# Notebook: a helical minibinder against a BppU N-terminal domain

## The target and its site

The target was a BppU N-terminal domain-containing protein from Pseudomonadota; proteins of the BppU family are best known from the baseplates of tailed phages. The chain used here may be only one domain of the full protein.

Target sequence: MAVTVKSAENFSIDQGADFSRTLTVTTDGTTAYDISGLTLQAQMRKSYASTAATTFTCTIVSGTAGTYKLELTDVVTAALDGDTRYVYDVELILADSTIEKVHHGIITVNAEATKI

The site combined strand and loop residues. The strands offered Arg85, Val87, Tyr88, Asp89, Lys101, His104, Gly105, Ile106 and Thr108, a mix of charge, polarity and greasy surface. The loops added Lys6 and the stretch Lys46, Ser47, Tyr48 and Ala49, where the Tyr48 ring was the most prominent feature.

The binder was an 88-residue minibinder that met this site with two helices and a short loop.

Starting binder sequence: SDEEDEEDDARVRGLSREEQEDYYQNLILDALEAGDRRAARRAFRRMLRALPELRAALRQRVRNKPYRVAVDMVYGGPDDPEFRAALA

Predicted starting complex, target first:
Amino acid sequence: MAVTVKSAENFSIDQGADFSRTLTVTTDGTTAYDISGLTLQAQMRKSYASTAATTFTCTIVSGTAGTYKLELTDVVTAALDGDTRYVYDVELILADSTIEKVHHGIITVNAEATKI
Amino acid sequence: SDEEDEEDDARVRGLSREEQEDYYQNLILDALEAGDRRAARRAFRRMLRALPELRAALRQRVRNKPYRVAVDMVYGGPDDPEFRAALA
């Protein structure tokens, strides 16, 4: 039985800008799950079948509060396709090495007006 | 309607594999953003019908991360009986 609840979180990334989004791992949608010392992994892809992926930097903000952030640098976001939708998921690796999916959703990449 | 879907599927069949995947993925994403789970599942089934090698891959490799994300978003996971029926 899973110890966390998978949440849907959709968001936008502006092409060419630094991106950071804080998310919370919970057991039931409201109760924080302690993620101290654990590992999060996350990637986004244009297609469900695509082997090409962009990997987020995942950093724990407060382990006891279950908060972490997903980040991409401006160099990475500049390489994404603008005006394009991507899908992503986030995996939490538990202490017993079990993998739980904690977030997933649709990412819209907004094209930048300045192209230099 | 079923007739419009069949006409669209026939038109799309002449496109490359990548273009067909993009077409069906966008139908699925549009439905998910509209909160229309029934439409998302319909679009997913149309995709499987149009891309039979994807159906075979899902039967063997649903735990593969790219395919798993779609199954999670549309059906809630690979154990959903409607998803399993779609693979039959």

In the starting model, binder helix 2 placed Asp30 and Glu33 in salt bridges with target Arg85, while Leu29 lay against Arg85 and Ile106. The Gln25 side chain hydrogen-bonded to the backbone of Lys46 and Tyr48. Binder helix 5 covered the rest: Tyr67 paired backbone to backbone with Tyr48, Asp72 formed a salt bridge with Lys6, and Met73 reached Val87, His104, Gly105 and Ile106.

Every structure and every outcome below was computed by a prediction model; no assay was run. Each candidate carried one edit and was compared with the parent sequence, meaning the best design so far. A candidate predicted to bind better became the new parent.

## Glu33, Asp72 and Lys65: charges around the site

The first candidate carried E33K, in helix 2. Glu33 had formed a salt bridge with target Arg85 and rested on Ile106. Consider E33K: relative to the parent sequence, the predicted affinity of the binder was greatly lowered, and the parent stayed. The model gave Lys33 no reliable placement. The likely reason is charge, since a lysine facing Arg85 puts positive against positive where there had been attraction.

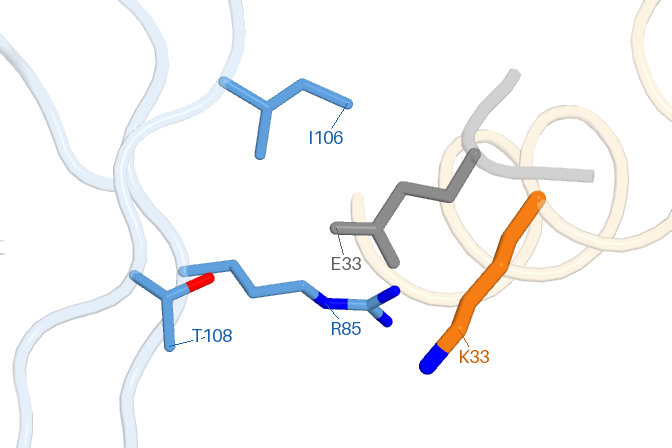
Close-up of E33K, with the old side chain in gray, the new one in orange and target residues Arg85, Ile106 and Thr108 in blue. Throughout, dashed lines are the polar contacts of just the one model drawn; the text goes by what most predictions agree on, which may be fewer bonds.

The next candidate carried D72E, in helix 5, where Asp72 had held its salt bridge with target Lys6. If we introduced D72E, what the model led us to expect was plainly looser binding, so the parent was kept. Glu72 still paired with Lys6. Nearby, Tyr67 gained contact with Tyr48 while Pro66 lost Ala49. With the charge unchanged, the extra length of glutamate is the likelier problem, though the contacts do not prove it.

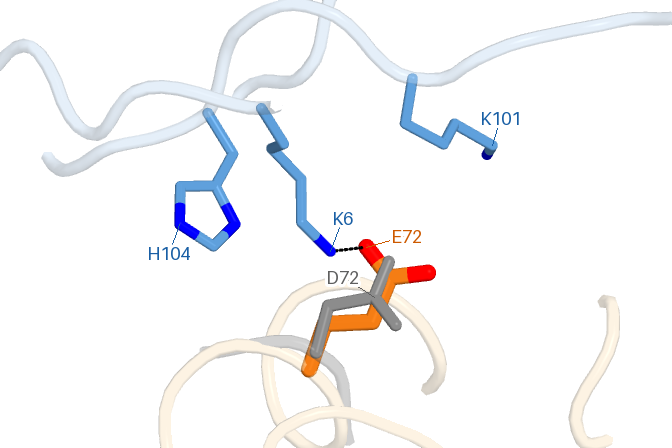
Close-up of D72E, with target residues Lys6, Lys101 and His104.

K65E came next, in the loop before helix 5. Lys65 had lain against target Glu91 and formed a salt bridge with it. From what the model said, K65E likely enhanced binding, by a plain margin, and the edited sequence became the parent. Glu65 itself kept no lasting contact with the target. Elsewhere, Leu29 gained Val87, Tyr67 and Val69 both gained Tyr48, and Val69 gave up Val87. An acid near Glu91 would not be expected to help by charge, so the contacts leave this gain largely unexplained.

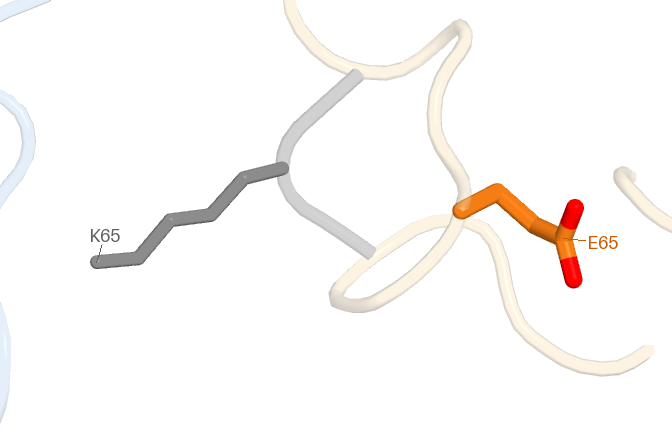
Close-up of K65E, with the old binder laid onto the new pose; no target residue is close enough to be drawn.

## Met73, Tyr67 and Ile28: the uncharged contacts

M73Y was tried on the new parent. Met73 now touched target Tyr48 as well as Val87, His104, Gly105 and Ile106. Introduced into this binder, M73Y was predicted to be a severe setback for binding, and the parent stood. Tyr73 kept His104, Gly105 and Ile106, and added Ala8 and a hydrogen bond to Asn10, but it no longer touched Tyr48 or Val87. Perhaps the bulky ring could not share the space beside Tyr48, and the new contacts did not make up for it.

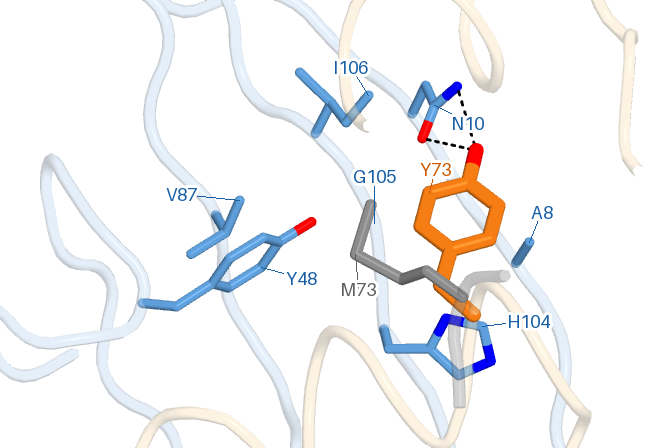
Close-up of M73Y, with target residues Ala8, Asn10, Tyr48, Val87, His104, Gly105 and Ile106.

Y67F removed a single hydroxyl group from helix 5. Tyr67 had rested on target Tyr48 and Ala49. Relative to the parent sequence, Y67F made the binder a plainly poorer predicted binder of the target, and it was not carried forward. Phe67 touched the same two residues. Around it, Leu29 lost Val87, Val69 traded Tyr48 for Val87, and Asp72 moved from Lys6 toward the like-charged Asp89. The hydroxyl seems to matter, but no listed contact shows how.

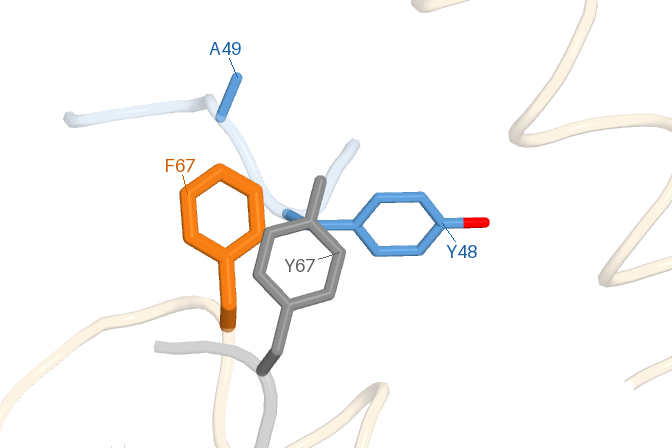
Close-up of Y67F, with target residues Tyr48 and Ala49.

The edit I28Y fell in helix 2, where Ile28 had made only marginal contact with target Tyr48. It was I28Y that was being evaluated, and the resulting binder was predicted to be a much looser binder of the target than the parent sequence, which therefore remained. Tyr28 could not be placed with any confidence. The likely reason is size: a large aromatic ring replaced a compact aliphatic side chain.

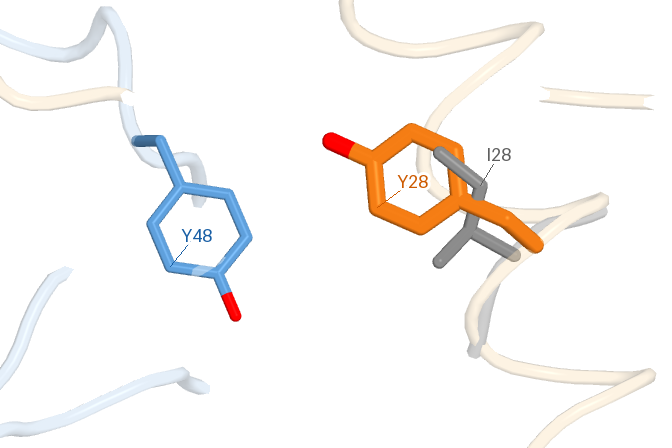
Close-up of I28Y, with target residue Tyr48.

## Asp72 and Ile28: the Lys6 corner and the Tyr48 edge

D72L replaced the helix 5 acid with a greasy side chain. In this parent, Asp72 lay against target Lys6. Consider D72L: relative to the parent sequence, the predicted affinity was plainly lowered, and the parent was retained. Leu72 touched more of the target, reaching Lys6, Lys101 and His104, and Arg68 no longer sat near Lys6. More contact did not mean better predicted binding, probably because leucine has no negative charge to offer the lysines.

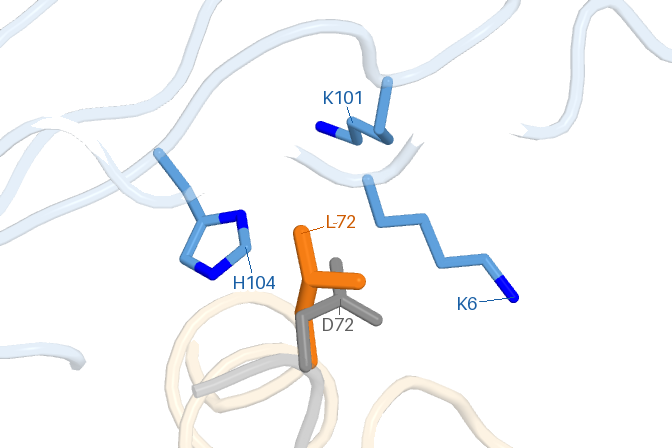
Close-up of D72L, with target residues Lys6, Lys101 and His104.

D72N kept nearly the same size but removed the charge that Asp72 had held beside Lys6. If we introduced D72N, what the model led us to expect was plainly looser binding, and the parent did not change. Asn72 made only slight contact with Lys6, Lys101 and His104. Arg68 swung away from Lys6, toward Glu91 and the like-charged Lys101, and Leu29 lost Val87. Since the shape barely changed, the missing charge is the probable cause.

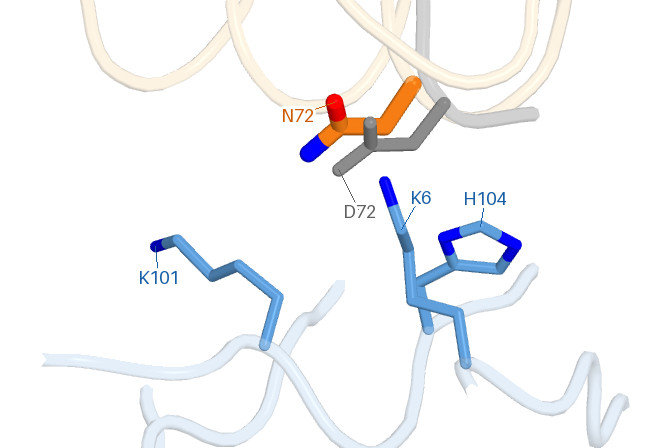
Close-up of D72N, with target residues Lys6, Lys101 and His104.

I28F brought a ring without a hydroxyl to helix 2, again in place of the isoleucine that just reached target Tyr48. From what the model said, I28F likely diminished binding, and by a large margin, so the parent stayed. Phe28 held no lasting contact, and the whole binder shifted in its predicted pose. Val69 and Met73 both lost Tyr48, although Val69 gained His104. As with tyrosine, the size of the ring is the likely trouble.

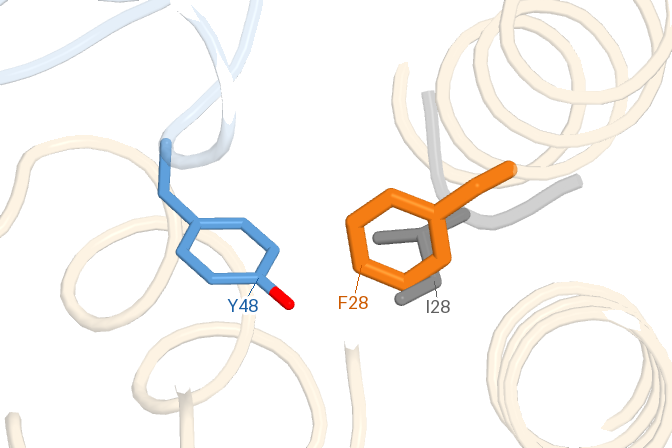
Close-up of I28F, with target residue Tyr48.

## Met73, Ala70 and Asn26: polarity and size

M73Q exchanged a greasy side chain for a polar one of similar length. Met73 had touched target Tyr48, Val87, His104, Gly105 and Ile106. Introduced into this binder, M73Q was predicted to be a plain improvement for binding, and it was carried forward in the new parent. Gln73 hydrogen-bonded to Tyr48 and, through its side chain, to the backbone of Gly105, while still resting on Tyr48 and His104. Leu32 also gained Ile106. The likely benefit is that glutamine can hydrogen-bond where methionine could not.

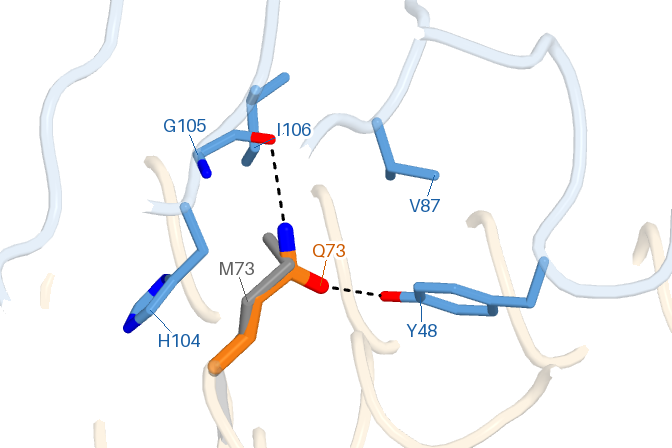
Close-up of M73Q, with target residues Tyr48, Val87, His104, Gly105 and Ile106.

A70M enlarged a small helix 5 residue that had sat against target Tyr48. Relative to the parent sequence, A70M made the binder a far poorer predicted binder of the target, and the parent was kept. The model found no dependable position for Met70. A long side chain probably had too little room where alanine had fitted against Tyr48.

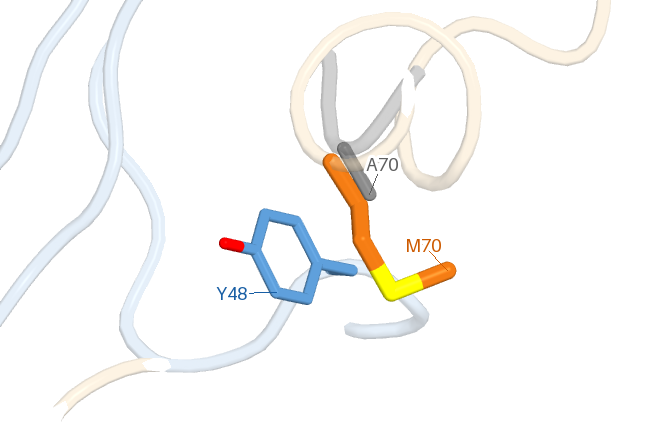
Close-up of A70M, with target residue Tyr48.

N26T altered helix 2 at Asn26, which had hydrogen-bonded to target Arg85. It was N26T that was being evaluated, and the resulting binder was predicted to be about as tight a binder of the target as the parent sequence; with no gain, the parent stayed. Thr26 only grazed Arg85. The lost hydrogen bond apparently counted for little, perhaps because Asp30 and Glu33 already engaged that arginine with full charges.

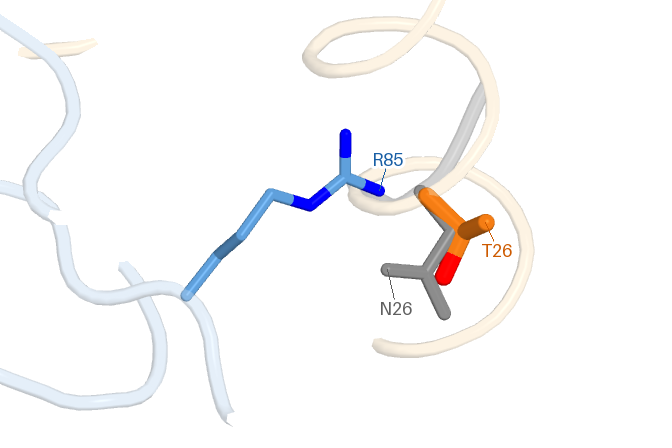
Close-up of N26T, with target residue Arg85.

A70S made a smaller change at the alanine beside target Tyr48, adding one hydroxyl. Consider A70S: relative to the parent sequence, the predicted affinity was greatly lowered, and the parent remained. Ser70 hydrogen-bonded to Asp89 but left Tyr48. Gln25 lost its hydrogen bond to the Tyr48 backbone and Leu29 lost Val87, while Glu33 gained packing on Arg85 and Gln73 on Gly105. A polar group was probably a poor exchange for alanine's nonpolar contact with the ring.

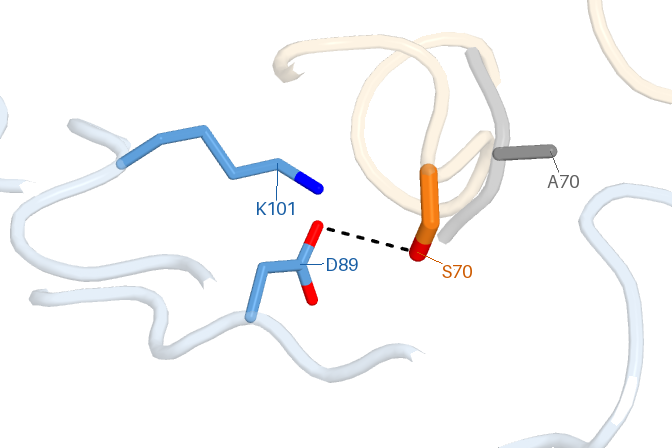
Close-up of A70S, with the old binder laid onto the new pose and target residues Asp89 and Lys101.

## Asp72, Leu29 and Arg68: charge and reach

D72R reversed the charge in helix 5. In the current parent, Asp72 formed a salt bridge with target Lys6 and touched His104, though it also sat near the like-charged Asp89. If we introduced D72R, what the model led us to expect was much looser binding, and the parent held. Arg72 made only faint contact with Lys6. Arg68 lost Lys101 and Leu29 lost Val87, while Pro66 gained Ala49. Positive charge facing Lys6 is the likely fault.

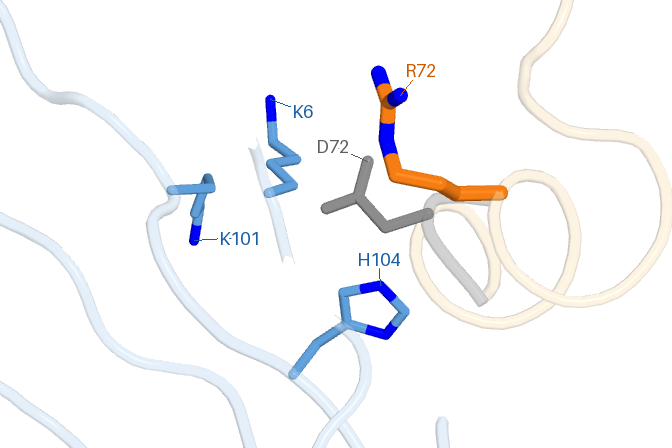
Close-up of D72R, with target residues Lys6, Lys101 and His104.

L29V trimmed a helix 2 side chain that had reached target Arg85, Val87 and Ile106. From what the model said, L29V likely diminished binding, by a plain margin, so the parent was unchanged. Val29 still touched Arg85 and Ile106 but not Val87. The shorter side chain probably left part of the greasy surface uncovered.

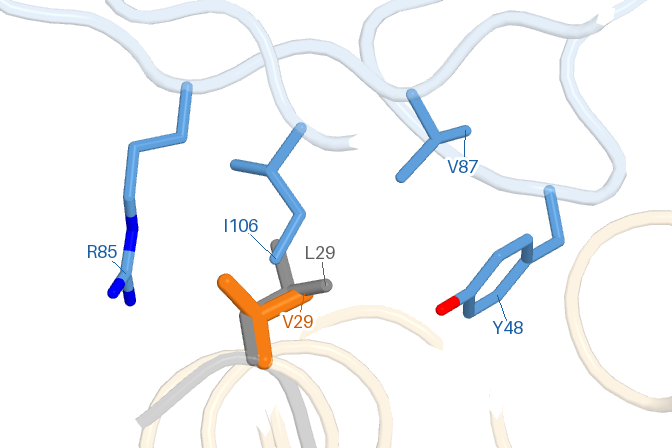
Close-up of L29V, with target residues Tyr48, Arg85, Val87 and Ile106.

D72Q tested a longer, neutral side chain where Asp72 had paired with target Lys6 and touched His104. Introduced into this binder, D72Q was predicted to be a severe setback for binding, and it was set aside. Gln72 kept His104 but lost Lys6, and Leu29 again lost Val87, while Pro66 gained Ala49. The loss of charge opposite Lys6 is the likely reason.

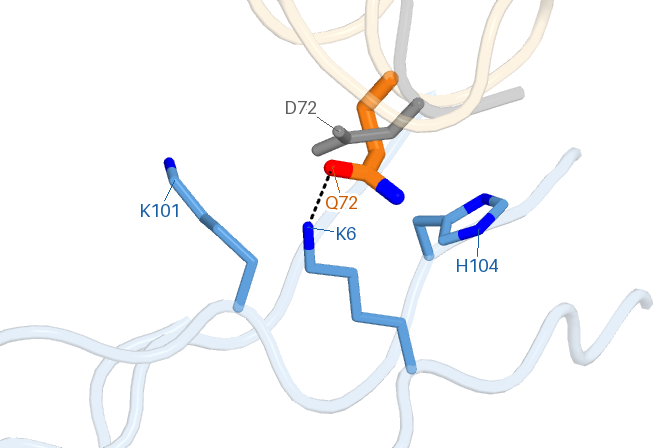
Close-up of D72Q, with target residues Lys6, Lys101 and His104.

R68Y replaced a helix 5 arginine that had lain along target Lys101, with Lys6 close by despite the like charge. Relative to the parent sequence, R68Y made the binder a far poorer predicted binder of the target, and the parent stood. Tyr68 kept no lasting contact. Asp72 gained a salt bridge with Lys101 and Pro66 gained Ala49. Removing a nearby like charge did not pay, perhaps because the contact with Lys101 went with it.

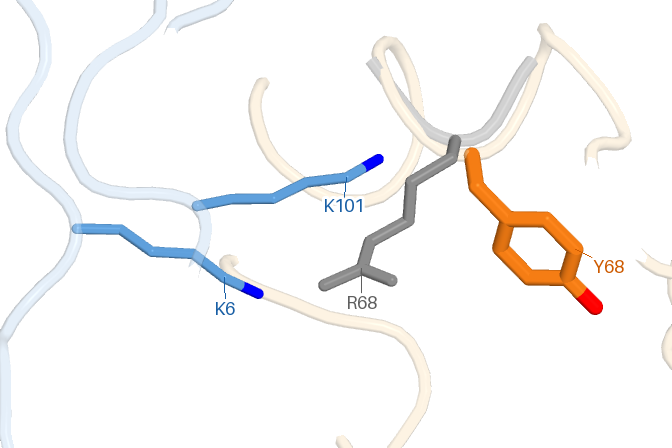
Close-up of R68Y, with target residues Lys6 and Lys101.

## The final complex

The best design overall was the parent left standing here: the starting sequence with K65E + M73Q. Its predicted binding was far better than that of the start, and its interface was modelled with confidence.

Final binder sequence: SDEEDEEDDARVRGLSREEQEDYYQNLILDALEAGDRRAARRAFRRMLRALPELRAALRQRVRNEPYRVAVDQVYGGPDDPEFRAALA

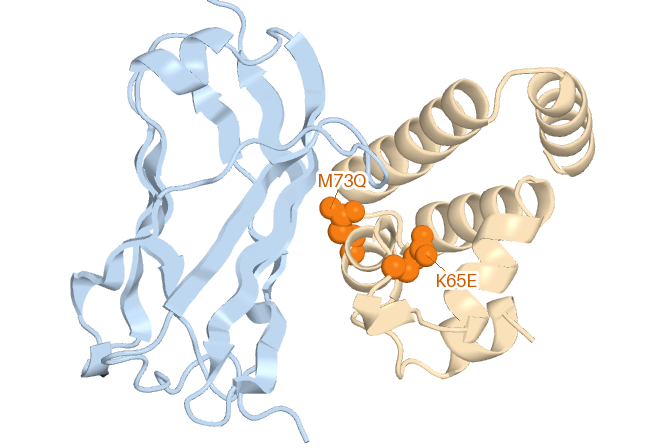
The whole final complex, with the target in pale blue, the binder in pale orange and the side chains that differ from the start as orange spheres.

## What this target wants from a binder

The predictions favored a binder that met target Arg85 with acid. Glu33 and Asp30 both paired with it, and reversing the charge at position 33 was costly; Asp30 itself was never varied. Position 26, also beside Arg85, tolerated threonine as well as asparagine. Position 29 favored leucine over the shorter valine, with Val87 and Ile106 as its greasy partners.

Around target Tyr48, the predictions favored close, modest side chains. Position 70 favored alanine over both a longer and a more polar residue, and position 28 favored isoleucine over either aromatic ring. Position 67 was the exception, where tyrosine did better than phenylalanine for reasons the contacts left open.

Near Lys6, position 72 favored aspartate over all five alternatives. Neutral and positive side chains fared worse, and so did glutamate, so both charge and length seem to matter. Arginine at position 68 was favored over tyrosine, the only alternative tried.

At position 73, a polar side chain able to hydrogen-bond with Tyr48 and the Gly105 backbone was favored over methionine, and tyrosine was strongly disfavored. At position 65, glutamate was favored over lysine, but without a clear contact to explain it, that lesson should be carried to other designs with caution.

The predictions therefore advise against positive charge facing Arg85 or Lys6, large side chains crowding Tyr48, and judging an edit by the number of residues it touches.